# A minibinder against the sheet and tail of NEDD8

The surface covered by this binder ran across the β-sheet of the ubiquitin-like protein NEDD8 and continued along its tail. It combined exposed hydrophobic side chains with a border of lysines and arginines. The binder was a helical miniprotein of 71 residues.

Target sequence: MLIKVKTLTGKEIEIDIEPTDKVERIKERVEEKEGIPPQQQRLIYSGKQMNDEKTAADYKIQGGSVLHLVLALRGGQIHQKPDRLLLNM

Starting binder: SKRRAIRRIRRYLRRLARVNPDAARMMAYMVERFDEDILEMVLEDFLNARSIGDIIRVYKTYLVYWGIQNQ

Here is the predicted structure of the unmutated complex.
């Protein structure tokens, strides 16, 4: 199915994915087209950050769905997903 | 919790307000309306900020995101 990834410049990238594809695979397809390493990428769908280990089907992504791409400030220094404890202090 | 994340983010917004009070007010407006997942992203970026320039960069990133989301 064809989906769109919208960047901060407003550019829309079309990628072809399967419902069983993990979000990490989607980031790899974005890297192929834009040269952005997956560790810098944060994908957002319906206001929610997408987890690498979940699939497109888990987020109910369909053909024509639009994902938003945001770049991490320090994506090259891999900050593992923040401990949710930091948000709950 | 969303409130704890917002409280921690506000410390960075006070630094931003010293150089650009309008940006700080806009960022405060946005963080009150962001989902918790987005707030986690914002806080992570602020925690990795090493300068006022980095804090301004975080603001600009989410200002652009905010504008695209509200199209």
């Amino acid at each position: 199915m064809l989906i769109k990834v919208k960047t901060l410049t407003g550019k829309e990238i079309e990628i072809d994915i399967e419902p069983t594809d993990k979000v990490e695979r989607i980031k790899e397809r974005v890297e192929e087209k834009e040269g952005i390493p997956p560790q810098q990428q944060r994908l957002i769908y319906s206001g929610k950050q997408m987890n690498d280990e979940k699939t497109a089907a888990d987020y109910k992504i369909q053909g024509g769905s639009v994902l938003h791409l945001v770049l991490a400030l320090r994506g090259g220094q891999i900050h593992q997903k923040p401990d949710r404890l930091l948000l709950n202090m | 919790s969303k409130r704890r994340a917002i409280r921690r983010i506000r410390r960075y917004l006070r630094r931003l307000a010293r150089v650009n009070p309008d940006a700080a007010r806009m960022m405060a407006y946005m963080v009150e309306r962001f989902d918790e997942d987005i707030l986690e992203m914002v806080l992570e970026d602020f925690l990795n900020a090493r300068s006022i320039g980095d804090i301004i960069r975080v603001y600009k990133t989410y200002l652009v995101y905010w504008g695209i989301q509200n199209q």

All structures and binding effects described here were computed, and experiments might show something different.

In the starting model, binder helix 3 placed I38 and M41 against target I44, while its E44 and D45 formed salt bridges with target R42. Helix 4 stretched from the target's tail, at L73 and R74, past V70 and H68 on the sheet to K6 and L8. Each design below was made from the best one so far, called the current lead, and compared with it.

## Helix 3 and the face of the sheet

The first design was S1V/M41A. Binder S1 had no steady contact with the target, whereas M41 lay against target R42, I44, Q49 and V70 and made a backbone hydrogen bond to R42. The design ranked far worse than the start, and no reliable binding arrangement emerged. Alanine probably left a gap where methionine had covered the sheet, although the two replacements were not tested separately.

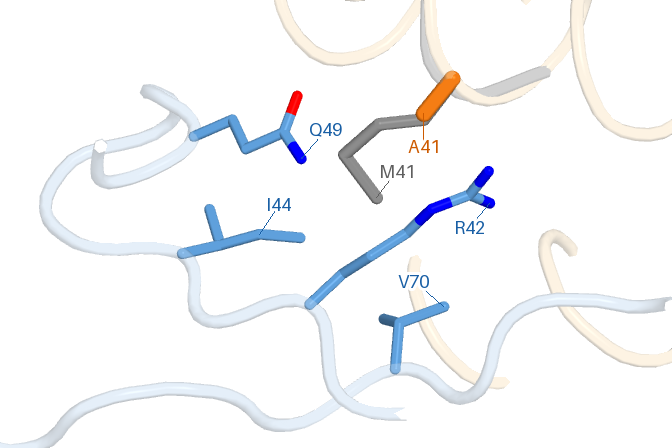
M41A is shown beside target R42, I44, Q49 and V70, with the old side chain in gray, the new one in orange and target residues in blue. Throughout, dashed lines are the polar contacts of just the one model drawn; some don't hold up in repeat predictions, and the text doesn't count them.

D37Y/E44I replaced two acidic residues of helix 3. D37 had rested against target K48 and Q49, and E44 had paired with target R42. Predicted affinity was much lower, and the binder could not be placed with confidence. Crowding by tyrosine or the loss of negative charge beside a basic surface may have contributed.

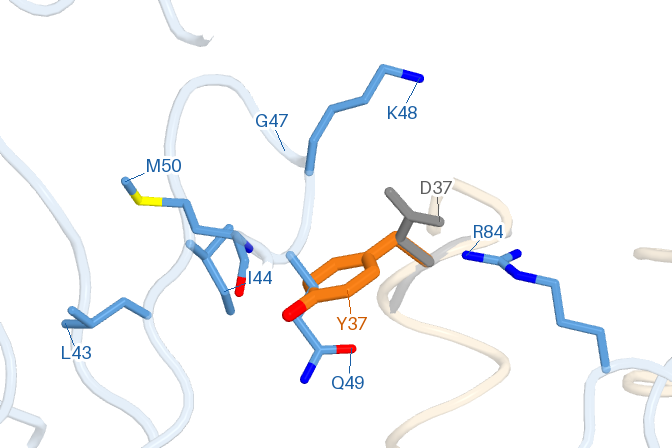
D37Y is shown with nearby target residues, including G47, K48 and Q49.

## Helix 4, from the L8 loop to the tail

In V64K/Q69V, the replacements fell on binder V64, which touched target L8, and binder Q69, which only grazed target H68. This design ranked better and became the current lead. K64 kept the contact with L8 and V69 settled against H68, although binder M41 lost its backbone hydrogen bond to R42. Lysine's hydrocarbon stem can cover a leucine while its charge stays in water, and valine offers a compact nonpolar surface to a histidine ring. Either effect could have supplied the gain.

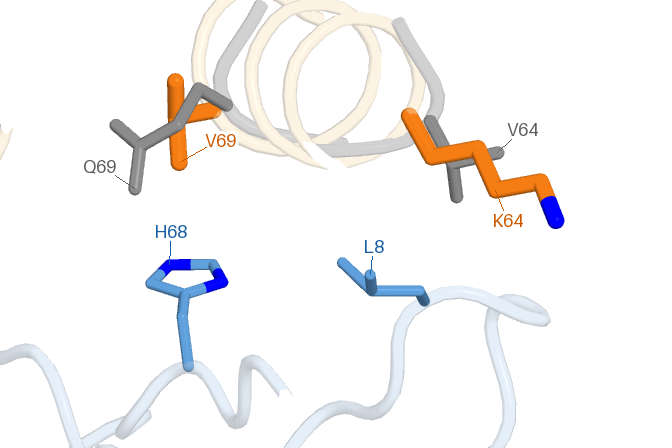
V64K and Q69V are shown with target L8 and H68.

R8I/V58M altered binder R8, a helix 1 residue with no lasting target contact, and V58, which lay against target L73. The pair was predicted to diminish binding sharply and gave no dependable model of the complex. The longer methionine may have fitted poorly beside the tail, but an effect of R8I on the binder's fold could not be excluded.

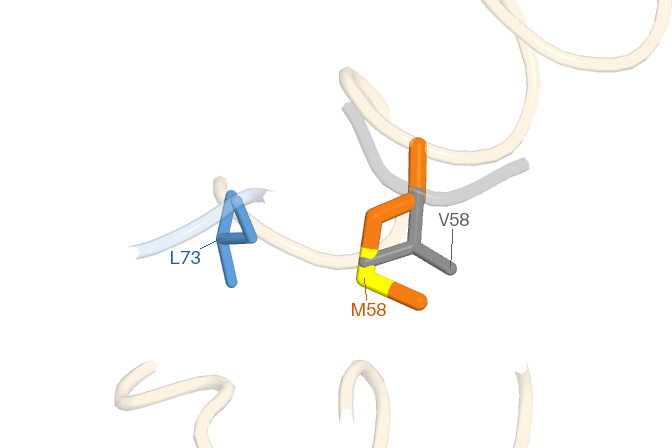
V58M is shown next to target L73.

## The sheet around I44 and the tail around L73

M41Q/R57M changed the binder methionine that covered target R42, I44, Q49 and V70, together with the arginine that leaned on target L73. The design ranked far worse than the current lead, and its position on the target was uncertain. This comparison alone could not assign the loss to either replacement.

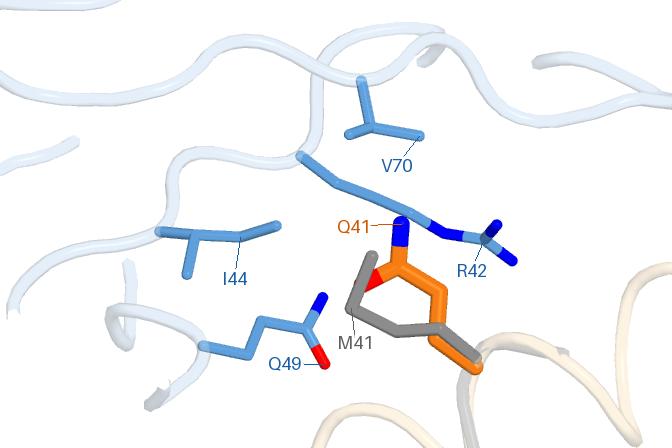
M41Q, from the M41Q/R57M design, is shown among target R42, I44, Q49 and V70.

M41Q was then made alone, at the same site over the sheet. Predicted affinity was again much lower, with no trustworthy placement, so this replacement was enough to account for the preceding result. Glutamine is close to methionine in length but ends in a polar amide, which is probably costly to bury against target I44 and V70.

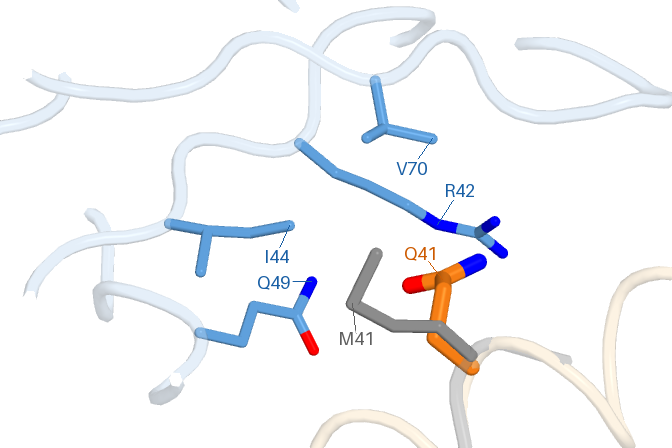
The single replacement M41Q is shown with target R42, I44, Q49 and V70.

R57W replaced the binder arginine beside target L73 with tryptophan. The modelled interaction became much stronger, and the design took over as the current lead, carrying R57W/V64K/Q69V. W57 touched both A72 and L73, while binder N48 ceased to pack against target R74. The broad indole ring probably covered this nonpolar stretch of tail more fully, and removing a positive charge near R74 may also have helped.

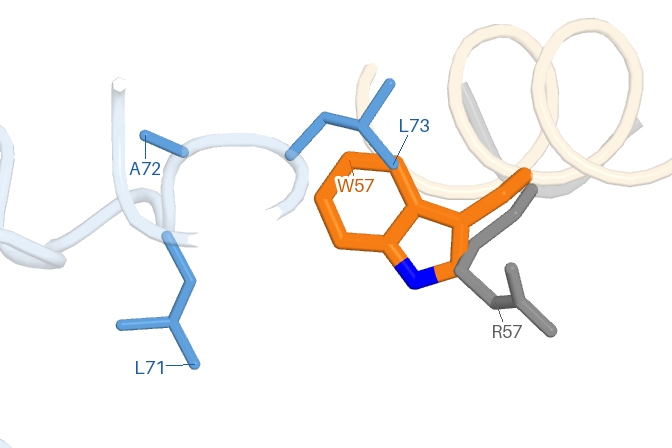
R57W is shown alongside target L71, A72 and L73.

## The flanks of the sheet and the tail

E44I/I68L changed binder E44, a salt-bridge partner of target R42, and I68, which touched target K6 and L8. The ranking was essentially unchanged, and the current lead was kept. The new isoleucine met target Q80, and L68 retained only L8. Elsewhere, binder N48 reached target I78 and binder T61 reached L8. The E44 salt bridge thus appeared dispensable, though the new contacts may have offset its loss.

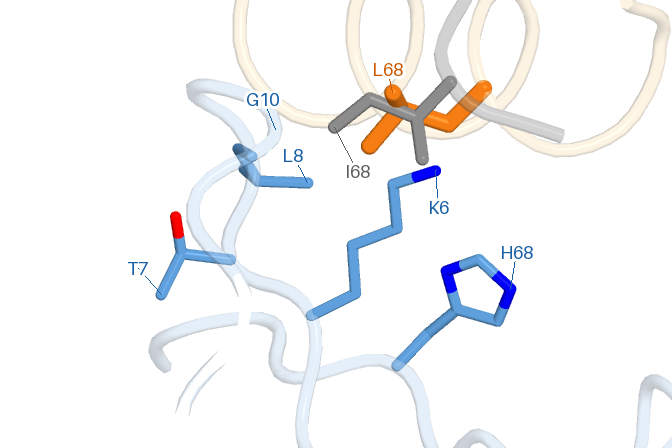
I68L is shown with target K6, T7, L8, G10 and H68.

W57I put a smaller, branched side chain in place of the binder tryptophan that spanned target A72 and L73. It ranked worse. I57 reached only L73, and binder N48 lost its backbone hydrogen bond to target R74. Hydrophobic character alone was apparently not enough to match the reach of the flat ring.

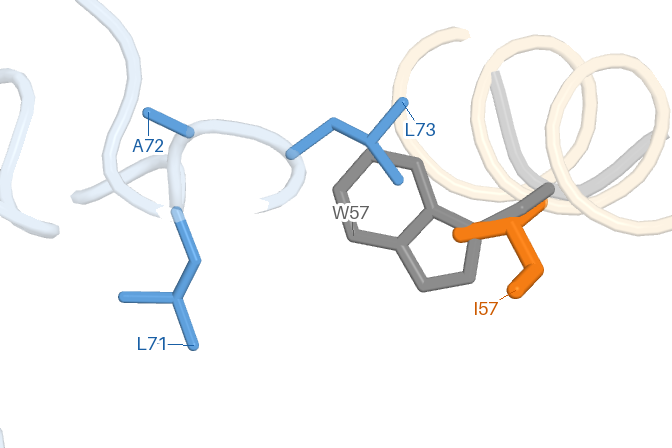
W57I is shown beside target L71, A72 and L73.

D37I replaced an aspartate that, in the current lead, touched target K48 and formed a hydrogen bond to the backbone of Q49. Predicted affinity was lower. I37 merely rested against Q49, and binder Y65 lost contact with target H68, although W57 gained target L71. Isoleucine's side chain can neither accept a hydrogen bond nor complement a lysine, which plausibly explains the preference for aspartate.

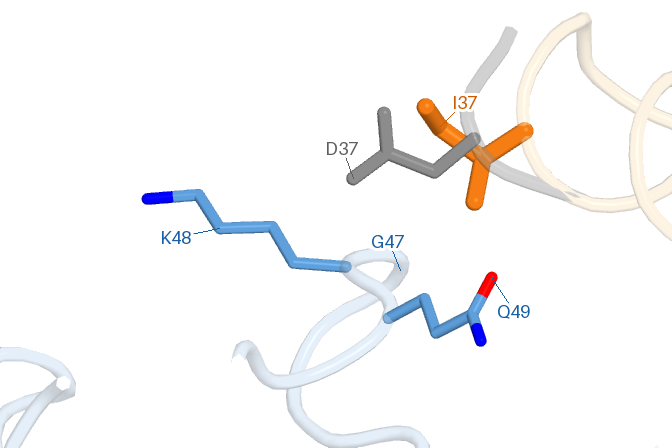
D37I is shown with target G47, K48 and Q49.

R50S/V69N acted at opposite ends of the interface. Binder R50 had lain against target R74 despite their like charges, and V69 had covered target H68. The modelled interaction became much weaker. The binder shifted, with S50 forming a hydrogen bond to R74, N69 scarcely reaching H68, and M41 losing target V70. Reduced nonpolar packing at position 69 was a plausible cause, but neither replacement was tested alone.

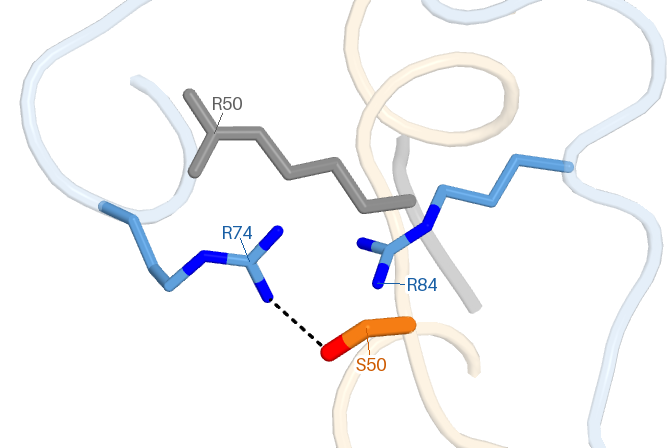
R50S is shown with target R74 and R84.

## Around target R42 and R74

M41N introduced asparagine where the binder methionine met target R42, I44, Q49 and V70. This design ranked far worse and yielded no convincing complex. Taken with the alanine and glutamine designs, it suggested that the site needed both length and a nonpolar surface, and asparagine offered neither.

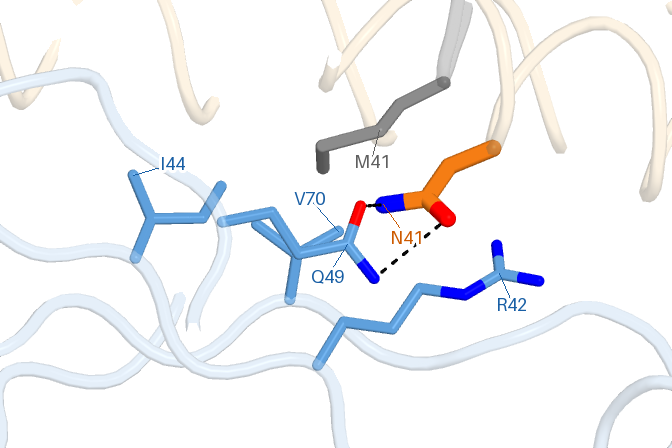
M41N is shown among target R42, I44, Q49 and V70.

L47E/R50E placed glutamates at binder L47, which had no persistent target contact, and R50, the like-charged neighbor of target R74. Predicted affinity stayed about the same, so neither was carried forward. E50 formed a salt bridge with R74, while E47 found no steady partner. Turning repulsion into attraction might have been expected to help, and the contacts did not explain why it failed to. In general, however, charge pairs exposed to water often contribute little.

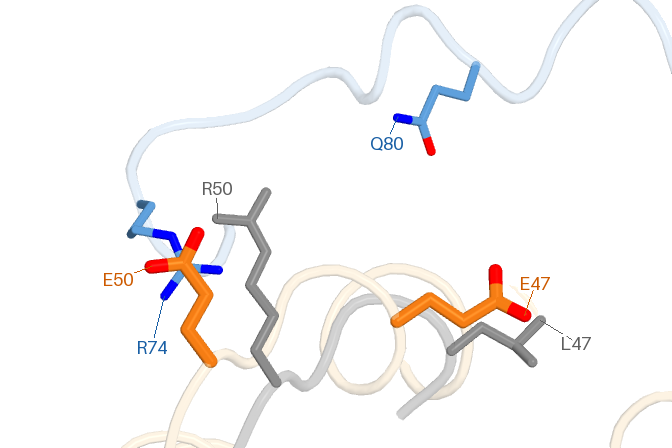
R50E and L47E are shown with target R74 and Q80.

D45F/I68H introduced two rings. Binder D45 had paired with target R42, touched L73 and formed a hydrogen bond to the L73 backbone, while I68 had met target K6 and L8. The design was predicted to diminish binding greatly, and its binding geometry was unresolved. Phenylalanine could not reproduce the polar links to sheet and tail, a likely cost, although the histidine may have added to it.

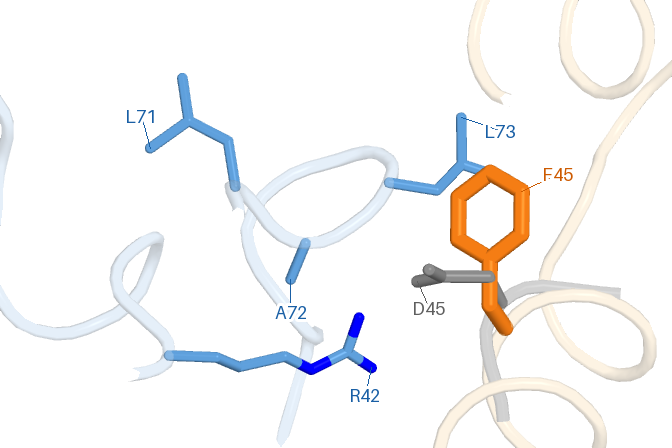
D45F is shown beside target R42, L71, A72 and L73.

In D54Y/Y62F, both replacements lay in helix 4. D54 had touched target L73 and formed a salt bridge with R74, and Y62 had rested on target V70 while hydrogen bonding to R42. The design ranked far worse, with no reliable placement. Losing the carboxylate and the hydroxyl took a partner from each target arginine, and either loss, or the added bulk at position 54, could have been responsible.

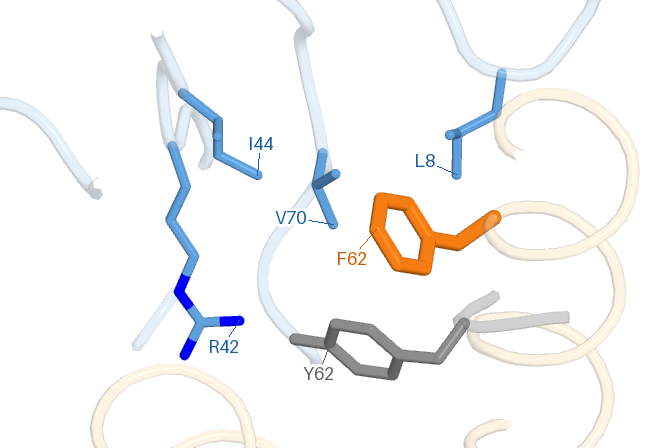
Y62F is shown with target L8, R42, I44 and V70.

## The target loops at L8 and G47

K64Y exchanged the binder lysine lying against target L8 for tyrosine. Predicted affinity was much lower. Y64 still touched L8, so the contacts did not account for the loss. A bulky, rigid ring may have suited this edge less well than a flexible chain.

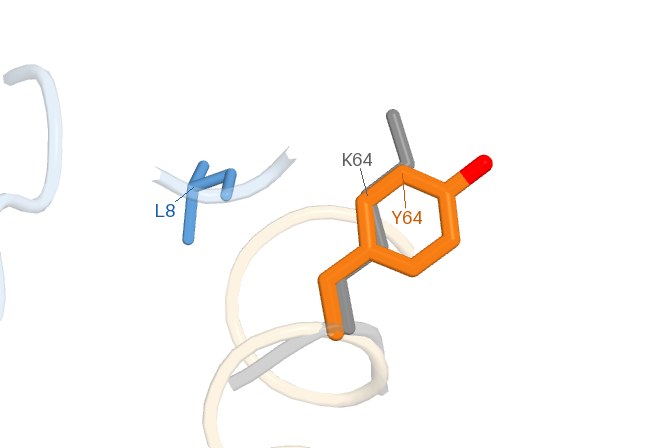
K64Y is shown next to target L8.

D35P altered the binder loop leading into helix 3. D35 had formed a salt bridge with target K48 at the start, but in the current lead it only brushed G47 and K48. The replacement was predicted to boost binding, and this design became the current lead. P35 made just a glancing contact with G47, so new packing was an unlikely explanation. Proline restricts the backbone and may have steadied the loop in a shape suited to the complex.

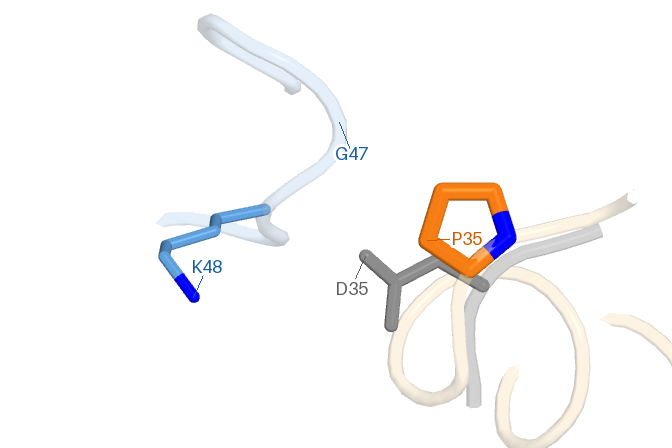
D35P is shown with target G47 and K48.

R15I/I68S changed binder R15, which had no regular target partner, and I68, which lay against target K6 and L8. The design ranked about level with the current lead and was not adopted. S68 formed a hydrogen bond to target H68, and binder P35 packed against G47. Helix 1 also met the far end of the target chain, with I15 against L86 and L87, Y12 against L87, and R18 hydrogen bonded to the M89 backbone. These additions may have balanced the lost packing, or neither set of contacts may have mattered much.

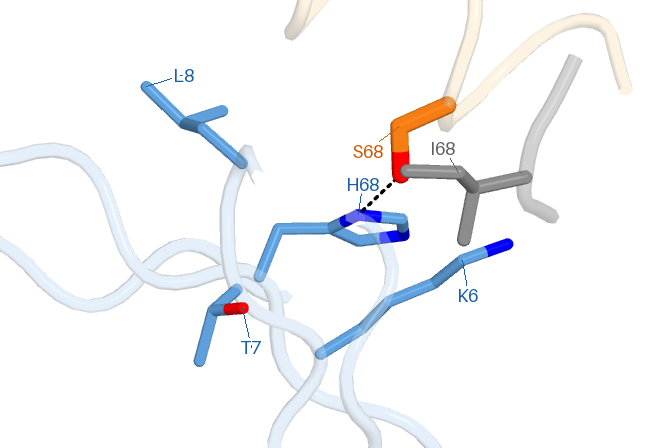
I68S is shown beside target K6, T7, L8 and H68.

K64N placed a short amide at the binder position where lysine covered target L8. The modelled interaction became much weaker. N64 still touched L8, but the binder shifted. Its D37 lost the hydrogen bond to the target Q49 backbone, I38 left target I44, and M41 left target V70. New contacts from binder E44, N48 and I52 to target R42, I78 and M89, respectively, apparently did not compensate. Together with the tyrosine design, this suggested that lysine's flexible length or its charge mattered beyond simple contact with L8.

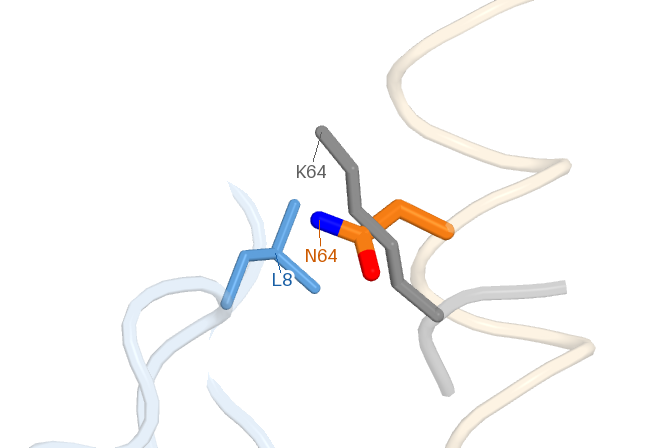
K64N is shown next to target L8.

## The interface as a whole

The best design overall carried D35P/R57W/V64K/Q69V. It ranked far better than the start, and its interface was predicted with confidence.

Final binder: SKRRAIRRIRRYLRRLARVNPDAARMMAYMVERFPEDILEMVLEDFLNARSIGDIIWVYKTYLKYWGIVNQ

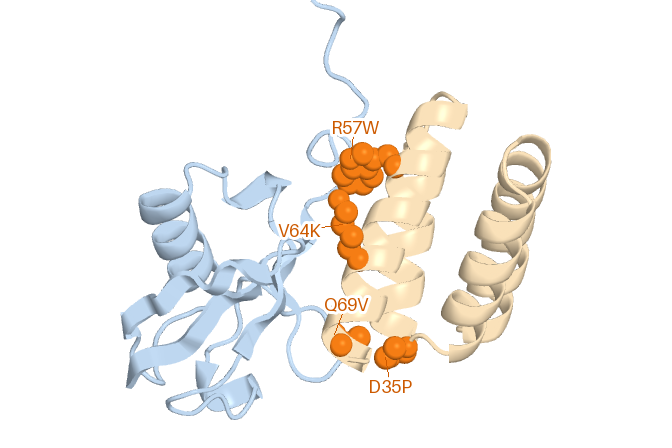
The final complex is shown with the target in pale blue, the binder in pale orange and the side chains that differ from the start as orange spheres.

The predictions favored a binder that covered both the sheet and the tail of NEDD8 with nonpolar side chains of sufficient reach. Single replacements gave the clearest evidence. They supported methionine at binder position 41, over target I44 and V70, and tryptophan at 57, across target A72 and L73. At the edges they supported lysine at 64 beside target L8, aspartate at 37 for the target Q49 backbone, and proline in the loop at 35. Binder I38, Y65 and V69 completed the covering of the sheet, although I38 and Y65 were never varied and position 69 changed only in pairs.

Around this core, the predictions favored keeping polar partners for the target's arginines, with binder D45 and Y62 facing R42 and D54 facing R74. That evidence came from paired replacements, as did the apparent tolerance of some changes at binder positions 44, 50 and 68. The choices to avoid were short or polar side chains at 41, a smaller aliphatic residue or arginine at 57, a hydrophobic residue at 37, and tyrosine or asparagine at 64.